# Designing a minibinder against the loops of a lysozyme

The target is a lysozyme, a type of enzyme that cleaves bacterial cell walls. The site is mostly loop, with two stretches of chain supplying most of its surface. All structures and binding outcomes here are computational predictions, and none comes from an experiment.

Target sequence: MQPLTAAQRCSSIIEYAINPAMALLPPKMTSDKAIAILLAIGLQESRLTHRKQIGGPAKSFLQFESGGGVKGVMTHSASSASAQSLCKALAVPFDRAAIFQAMEFNDVLAFGLGRLLLYTDPKALPEIGDTQAAWDLYQRVWRPGKPHRQTWDELYAVACKVVAS

Starting binder, 78 residues: MDKETILKLIEEYSDDLEILQEIMHEILQEEVKKILGEEGLRKLVEKYNGKGHSAIFYEDDFEEFIEELKKELEKKEK

A model of the two together, with the target as the first chain:
């Protein structure tokens, strides 16, 4: 069996994680723009292959930290109510430690939290193919410790192509 | 596994940093933690990959991380 390509991993994540997560969130949060950016962030953060950080605490394909993105989604006025509903639907206690532990292997939870974290940003989601706006959003919301634009251009293009197919 | 075996694995895959990074994810980080401790590995990762949350080292940073890891594992005394 050959290893999956990045595009194949994106397609799998859409089917088994992103679409189910979107179904548990308000319908207005579902769009191809949201799917494209979530895939690009997952590819950039973990290649959609690793749910744990080497020597560090981040978890899931989206590399959340408990005191970072998890706390942010749970407490922000724009996301908190939807985060409670998401956790209830997935039978996860609405408790920071419980959420952080669950999201390592519950990809539906991880991508639902990822969508809610994006929702805390006040700007409209980038148009599909607007690599610069997508990069700017990623930088604002994920605040990567070592941003690497060259890989972003390639990986965002993969995500956009998958969404258009 | 002992540190000599870890060093041999690193050398075996030294020509393919992408594969070595995957081996670090799958096998080596738990063994390195036994030798350096969780905090020792964390500090080394933070030095070369920053205090961020990415699961991925970029090519140059990973190479520097591996060279320093080898030095830490090769220490004779202290």
């Amino acid at each position: 069996m050959q290893p999956l390509t990045a595009a194949q991993r994106c397609s799998s994540i859409i089917e088994y994680a992103i679409n189910p997560a979107m179904a548990l969130l308000p319908p207005k949060m579902t769009s191809d723009k949201a799917i494209a950016i979530l895939l690009a962030i997952g590819l950039q953060e973990s290649r959609l292959t690793h749910r744990k950080q080497i020597g560090g605490p981040a978890k899931s394909f989206l590399q959340f930290e408990s005191g970072g993105g998890v706390k942010g989604v749970m407490t922000h006025s724009a996301s908190s109510a939807s985060a409670q509903s998401l956790c209830k639907a997935l039978a996860v206690p609405f408790d920071r430690a419980a959420i952080f532990q669950a999201m390592e292997f519950n990809d539906v939870l991880a991508f639902g939290l990822g969508r809610l974290l994006l929702y805390t940003d006040p700007k409209a989601l980038p148009e599909i193919g607007d690599t610069q706006a997508a990069w700017d959003l990623y930088q604002r919301v994920w605040r990567p410790g070592k941003p690497h634009r060259q890989t972003w251009d390639e990986l965002y293009a993969v995500a956009c192509k998958v969404v258009a197919s | 596994m002992d540190k000599e075996t870890i060093l041999k694995l690193i050398e075996e895959y030294s020509d393919d940093l992408e594969i070595l990074q995957e081996i670090m994810h799958e096998i080596l980080q738990e063994e390195v933690k036994k030798i350096l401790g969780e905090e020792g590995l964390r500090k080394l990762v933070e030095k070369y990959n920053g205090k961020g949350h990415s699961a991925i080292f970029y090519e140059d940073d990973f190479e520097e991380f591996i060279e320093e890891l080898k030095k830490e594992l090769e220490k004779k005394e202290k």

One stretch of the target runs from Glu45 to Ala58, with Gln63 and Glu65 nearby, and the other from Trp142 to His148. The binder's second and third helices meet target Ile54 and Gly55, while its loop at positions 52 to 58 reaches both stretches. Each step mutates the incumbent, meaning the best design so far, and is compared with it.

## The binder loop and its flanking helices

Step 1 combines L41Y and Y58I, and is predicted to weaken binding sharply. In the incumbent, binder Leu41 rests on target Gly55, while binder Tyr58 hydrogen-bonds to target Gln44 and lies against His148 and Thr151. Isoleucine cannot make that bond, and tyrosine may be too bulky at 41, but the variant has no reliable pose in which to check either idea. The starting design stays.

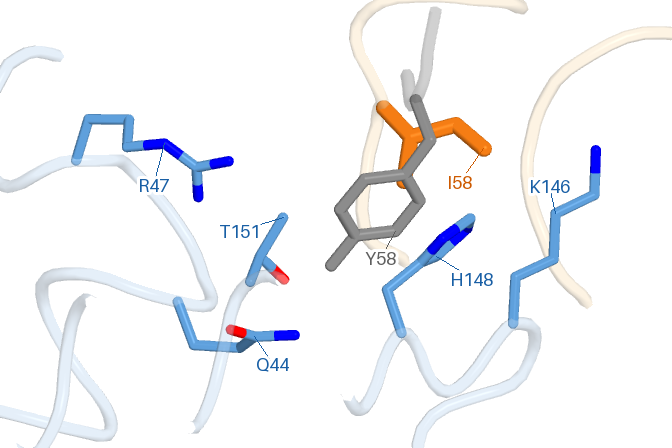
Y58I near target Gln44, His148 and Thr151, with the old side chain in gray, the new one in orange and target residues in blue. These views use one predicted model apiece and draw its polar contacts as dashes; the discussion ignores those that don't recur across predictions.

Step 2, Q29H with A55E, is expected to give a much weaker binder and is dropped. Binder Gln29 normally touches target Ile54 and bonds to the Gly55 backbone. Binder Ala55 sits against target Ser46 and Gln63, with its backbone bonded to Glu45 and Gln63. No dependable complex emerges, though a glutamate here could plausibly crowd the site and repel target Glu45.

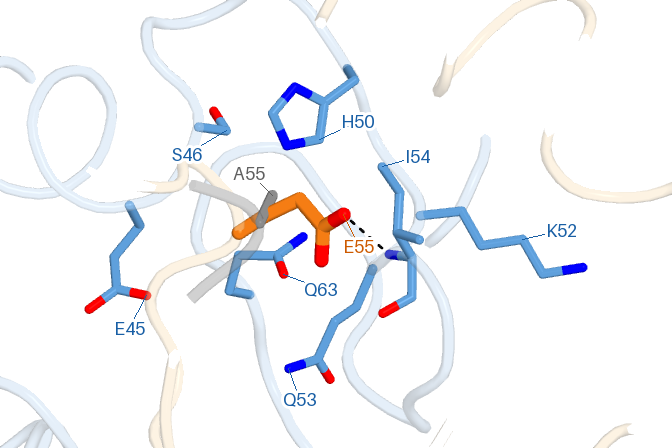
A55E beside target Glu45, Ser46 and Gln63.

Step 3 changes the same positions with Q29N and A55F, and is also predicted to bind far worse. Again the pose is uncertain. Asparagine may not reach the target backbone, and phenylalanine may not fit where a methyl group did. Neither is kept.

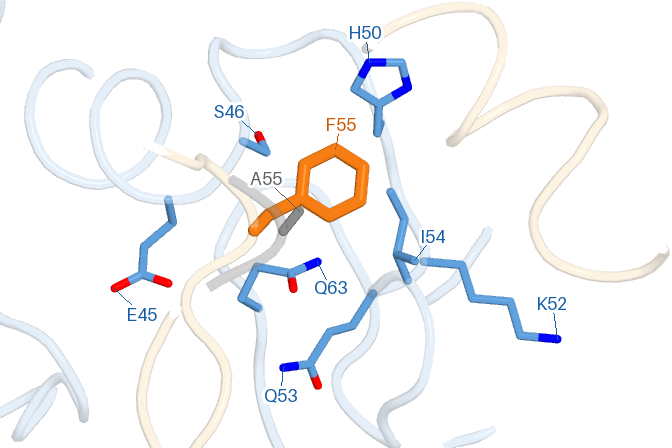
A55F with target Glu45, Ser46 and Gln63.

Step 4 introduces H25L, R42Y, V45A and F57M, which together are predicted to strengthen binding greatly. Binder Leu25 keeps the histidine's contacts with target His50 and Ile54, extends to Lys52 and Gln53, and bonds to Lys52 through its backbone. Binder Tyr42 lies across target Gly55, Gly56 and Pro57, which the arginine hardly reached. Glycines leave their backbone exposed, a suitable surface for a flat ring.

Binder Ala45 touches target Gly55 where the valine touched Ile54, and binder Met57 only grazes Ile54. Elsewhere, binder Gln21 and Ala55 gain contacts with target Ile54, while binder Ser54 loses its bond to target Glu45. Better coverage of the target loop probably explains the gain, though no single mutation can be credited. All four enter the incumbent.

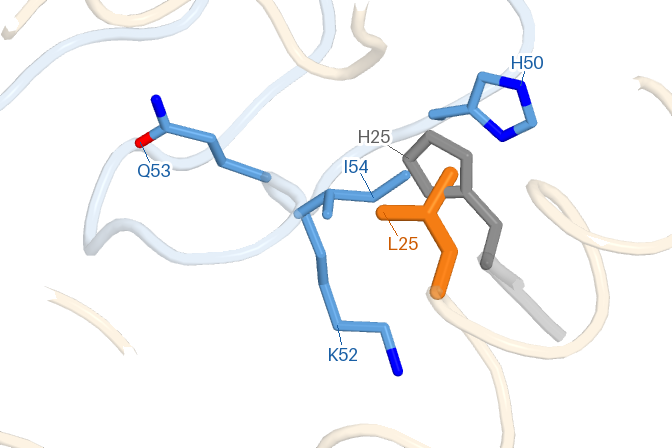
H25L against target His50, Lys52, Gln53 and Ile54.

With L25Y, Y42L, A55Y and M57L, step 5 is expected to be a far weaker binder and is discarded. It enlarges the binder side chains facing target His50 and Gln63 and removes the ring over target Gly55 to Pro57. Crowding is a reasonable guess, but the complex cannot be modelled with confidence.

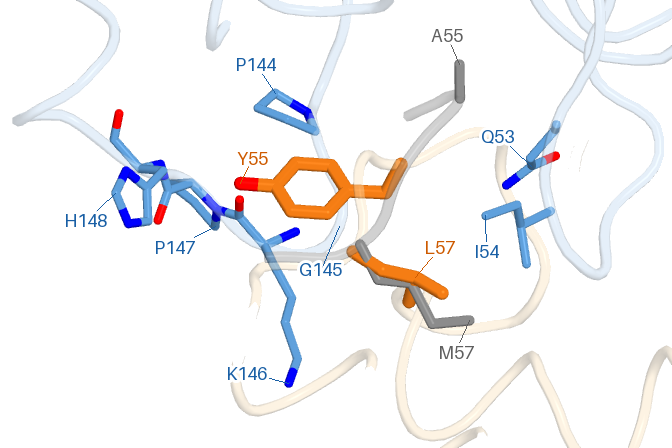
A55Y and M57L, laid onto the earlier design's pose, with target Gln53, Ile54 and Pro144 to His148.

## The third helix and the target's glycines

Step 6 pairs L41A with Y42F, and predicted binding weakens drastically. Both binder positions cover target Gly55 in the incumbent. Alanine offers less surface than leucine, and phenylalanine keeps the ring but lacks the hydroxyl. With no trustworthy pose, the costlier change cannot be identified, and both are rejected.

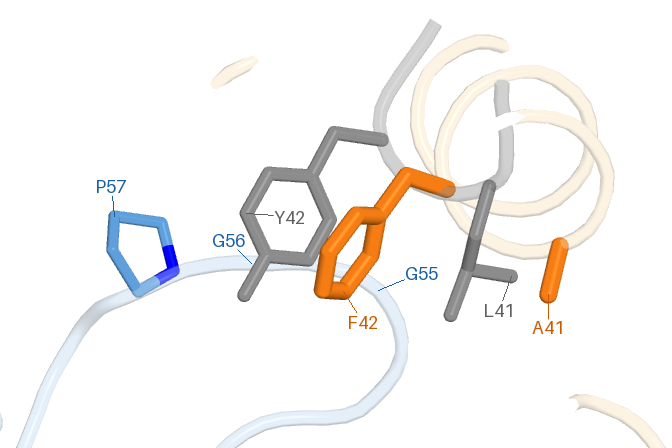
Y42F and L41A next to target Gly55, Gly56 and Pro57.

Step 7 makes L41I, Y42G, Y48A and D61E, and is predicted to bind worse. Binder Ile41 still meets target Gly55, and binder Ala48 bonds to target Lys146 through its backbone. Binder Glu61 keeps the Lys146 salt bridge and adds a bond to target His148. Binder Gly42, however, only brushes target Gly55, and binder Gln21 and Ala55 lose their contacts with target Ile54. These losses seem to outweigh the gains, so the incumbent stands.

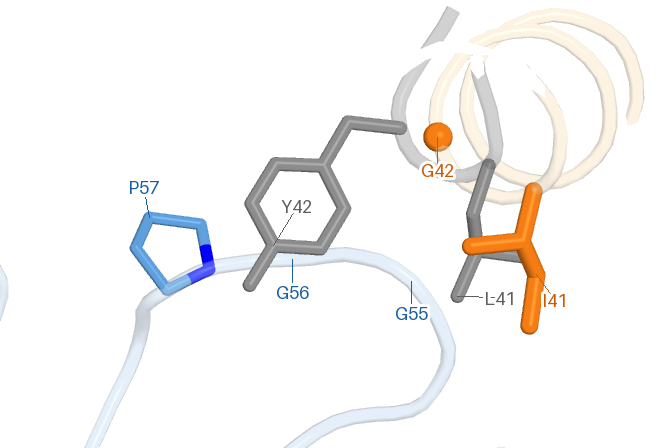
Y42G and L41I facing target Gly55, Gly56 and Pro57.

## The binder loop and the surrounding side chains

In step 8, Y58P and F62Y are predicted to weaken binding severely. Binder Pro58 still touches target His148 but loses the tyrosine's bond to Gln44, and it may distort the binder loop. Binder Tyr62 meets target Ile54 as the phenylalanine did, although its hydroxyl could be awkward in a hydrophobic spot. The pair is set aside.

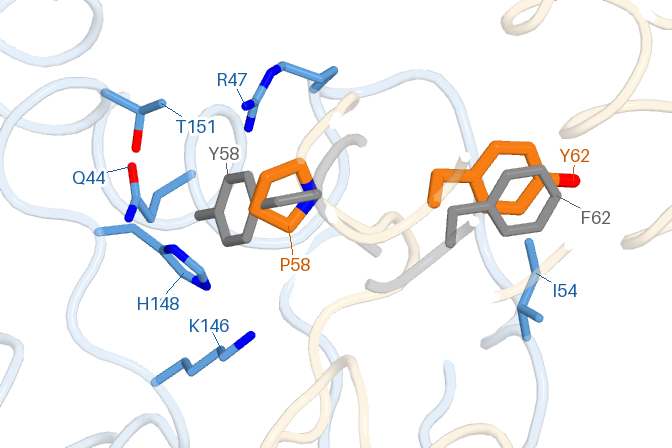
Y58P and F62Y with target Gln44, Ile54 and His148.

Step 9 carries E22D, A55G, Y58V and D61A. It is expected to be a much weaker binder and goes no further. Binder Glu22 has no stable target contact to lose, but the other mutations remove the methyl group against target Ser46 and Gln63, the ring on His148 and the charge paired with Lys146. Any of these could account for the lack of a convincing pose.

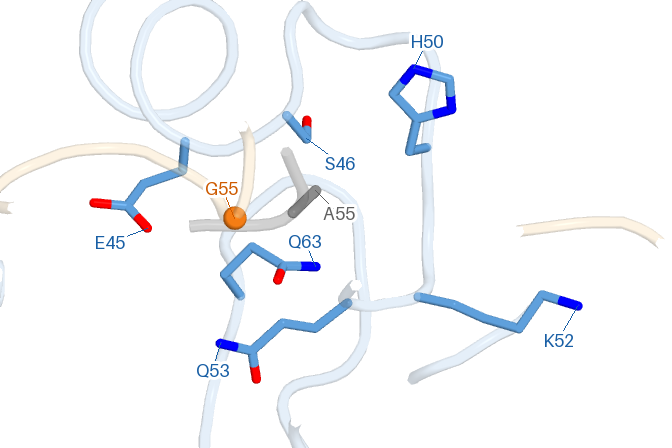
A55G, laid onto the earlier design's pose, near target Glu45, Ser46 and Gln63.

Step 10, H53M plus F62M, is predicted to bind far worse, leaving the incumbent in place. Binder His53 hydrogen-bonds to target Glu45 and the Trp142 backbone while lying against Glu65 and Trp142. Methionine cannot donate such side-chain bonds, and at binder position 62 it replaces a rigid ring on target Ile54 with a flexible chain. The resulting pose is too uncertain to interpret.

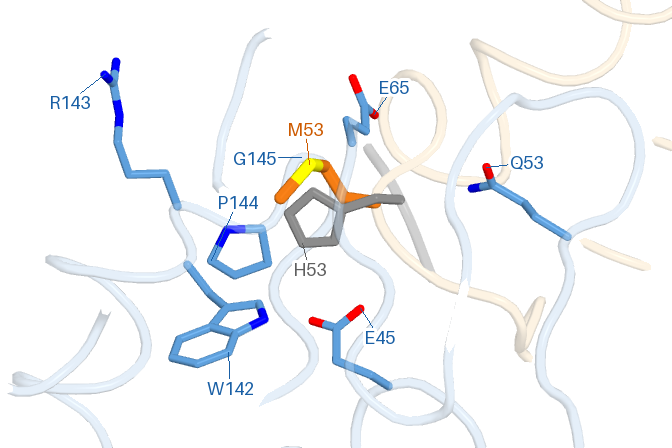
H53M among target Glu45, Glu65 and Trp142.

H53Y and A55S make up step 11, which is predicted to weaken binding greatly. Binder Tyr53 makes none of the histidine's contacts and merely skims target Pro144 and Gly145. Binder Ser55 still touches target Gln63 but lacks the alanine's backbone bonds, and the salt bridge from binder Asp61 to target Lys146 disappears. The loop appears to have left its seat, and new contacts from binder Asn49 and Ile56 do not compensate. Neither mutation is retained.

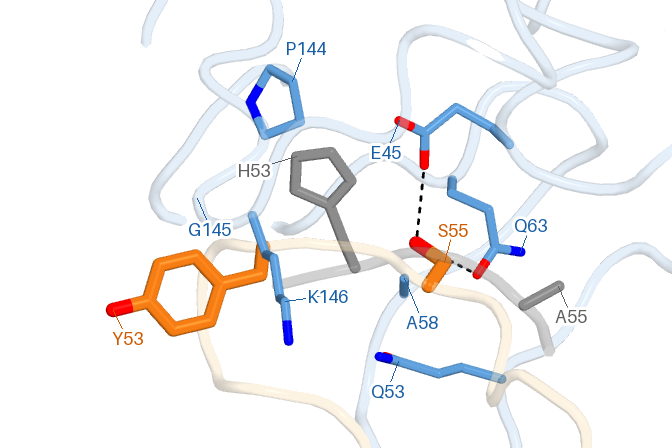
A55S and H53Y with target Glu45, Gln63, Pro144 and Gly145.

## Around target Arg47, His50 and Gly55

Step 12 introduces N49R and I56F and is expected to give a stronger binder. Where the asparagine made only glancing contact, binder Arg49 lies along target Gln53 and Gly56 and bonds to the Gly55 backbone. Binder Phe56 keeps the isoleucine's contact with target Arg47 and adds His50, both good partners for an aromatic ring.

The second helix also engages more closely: binder Glu18 forms a salt bridge with target Arg47, and binder Glu22 and Glu26 meet target His50. The benefit may therefore be partly indirect. Both mutations join the incumbent.

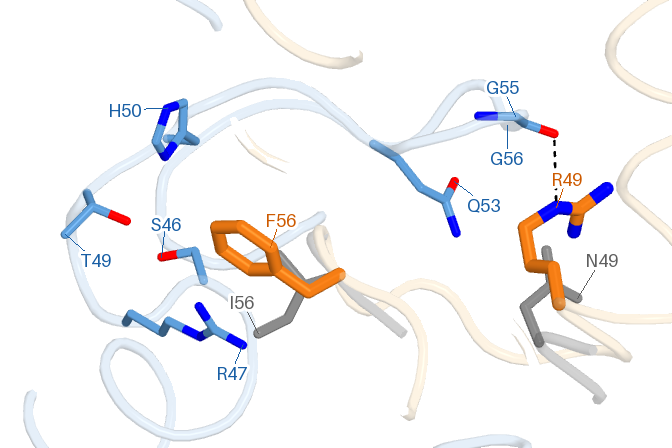
N49R and I56F with target Arg47, His50, Gln53, Gly55 and Gly56.

Step 13 tries Y48L, K51F, F56E and F65L. Predicted binding is far weaker, and the set is dropped. Binder Tyr48 bonds to target Lys146 through its backbone and binder Lys51 hardly reaches the target, so the more evident losses are the rings against target Arg47, His50 and Ile54. Glutamate might seem a match for Arg47, but no credible pose shows such a pairing.

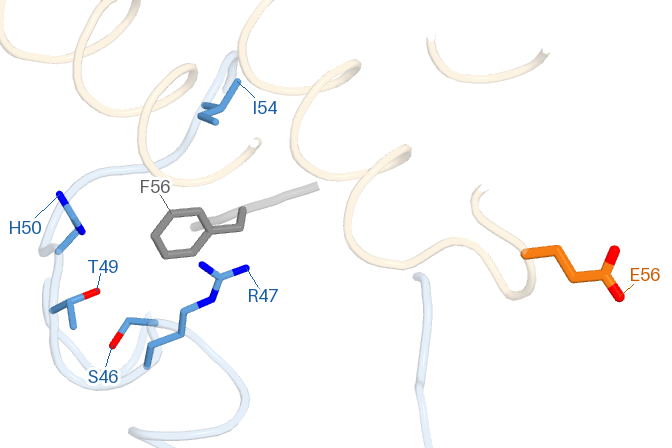
F56E, laid onto the earlier design's pose, beside target Arg47 and His50.

With R49E, S54N, F56I and D61Y, step 14 is predicted to bind much worse and is rejected. Glutamate cannot replace binder Arg49 as a donor to target Gly55, and tyrosine cannot form a salt bridge with target Lys146. The variant also removes the ring by target His50 and enlarges binder Ser54, whose backbone bonds to target Gln53. No reliable pose is available to separate these effects.

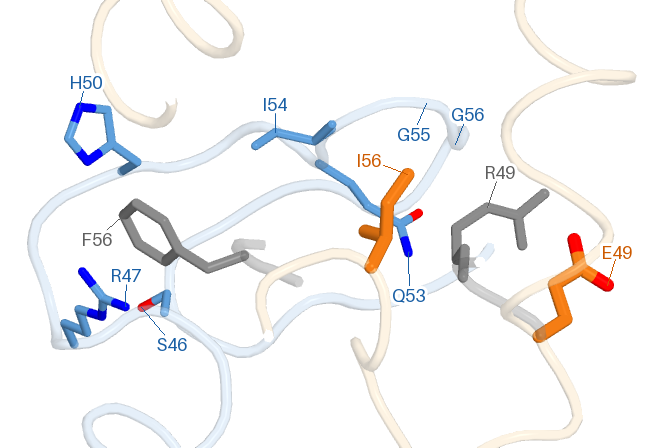
R49E and F56I, laid onto the earlier design's pose, with target Arg47, His50, Gln53, Gly55 and Gly56.

Step 15 consists of E22Q and A45T, and is predicted to weaken binding sharply. Binder Gln22 still touches target His50, and binder Thr45 adds target Ile54 to its Gly55 contact. Binder Tyr42, however, loses its packing on target Gly55, Gly56 and Pro57. The branched threonine, like the original valine, may hold the helix off that surface, although the lost charge at 22 could also matter. The incumbent is unchanged.

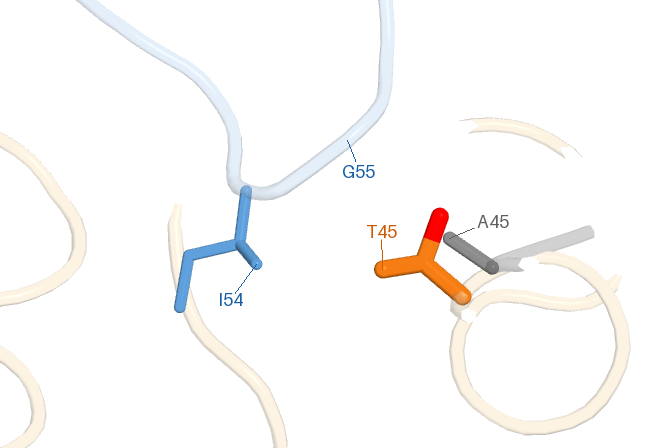
A45T against target Ile54 and Gly55.

## The flanks at target His50 and His148

Step 16 makes E26D and Y58H, and is predicted to bind better. Binder Asp26 preserves the hydrogen bond to target His50. In the incumbent, binder Tyr58 by now touches target Lys146 and His148 and bonds to the backbone of both; His58 keeps the Lys146 bond and the His148 packing. Nothing new is gained, so the contacts do not explain the improvement. Both mutations are carried forward.

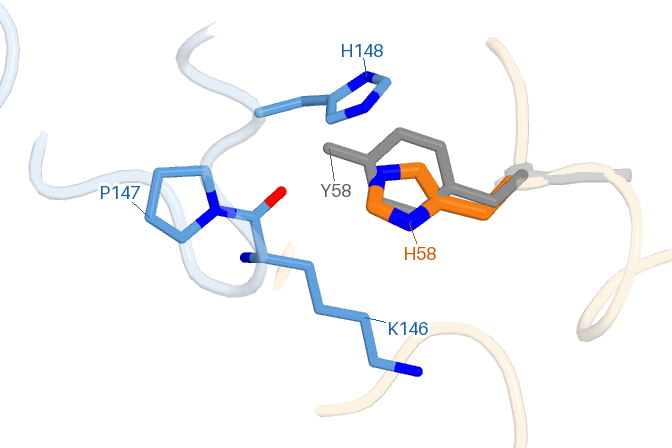
Y58H near target Lys146, Pro147 and His148.

Step 17, with L25A, E30V, R49L and F56H, is expected to be a far weaker binder and is not adopted. Binder Ala25 no longer reaches target Lys52 or Gln53, and binder Val30 gives up a faint contact with Lys52. Binder Leu49 loses the bond to target Gly55. Binder His56 keeps target Arg47 and gains a backbone bond to Glu45, but loses His50. Binder Glu18, Glu22 and Asp26 also let go of target Arg47 and His50, which suggests that the second helix has loosened.

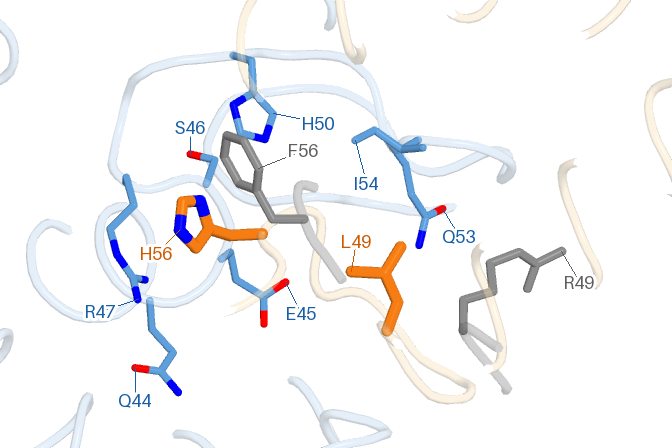
F56H and R49L with target Glu45, Arg47, His50, Gln53 and Ile54.

## The whole interface

The best design comes from step 16 and carries H25L, E26D, R42Y, V45A, N49R, I56F, F57M and Y58H. Its interface is modelled with confidence, and it is predicted to bind far better than the starting design.

Final binder: MDKETILKLIEEYSDDLEILQEIMLDILQEEVKKILGEEGLYKLAEKYRGKGHSAFMHEDDFEEFIEELKKELEKKEK

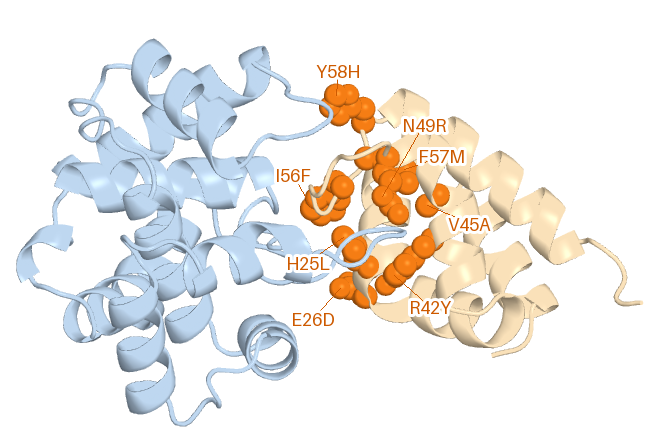
The whole final complex, with the target in pale blue, the binder in pale orange and the side chains that differ from the start as orange spheres.

Every step changes several residues, so preferences at single positions are inferences. The predictions favor enclosing the target loop from His50 to Pro57. Binder Leu25, Met24, Phe62 and Phe65 provide hydrophobic contact with target Ile54. Leu41, Tyr42 and a small Ala45 cover the target's glycines, while Gln29 and Arg49 donate hydrogen bonds to that loop's backbone.

In the binder loop, the predictions favor His53 between target Glu45 and Trp142, alanine at 55, phenylalanine at 56 against target Arg47 and His50, and a polar ring at 58 beside target His148. Acidic binder residues at 18, 26 and 61 suit target Arg47, His50 and Lys146, respectively.

They disfavor variants that replace binder His53 or Ala55, remove Tyr42, place a branched side chain at 45, put an aliphatic residue at 58, or give up Arg49 and Phe56.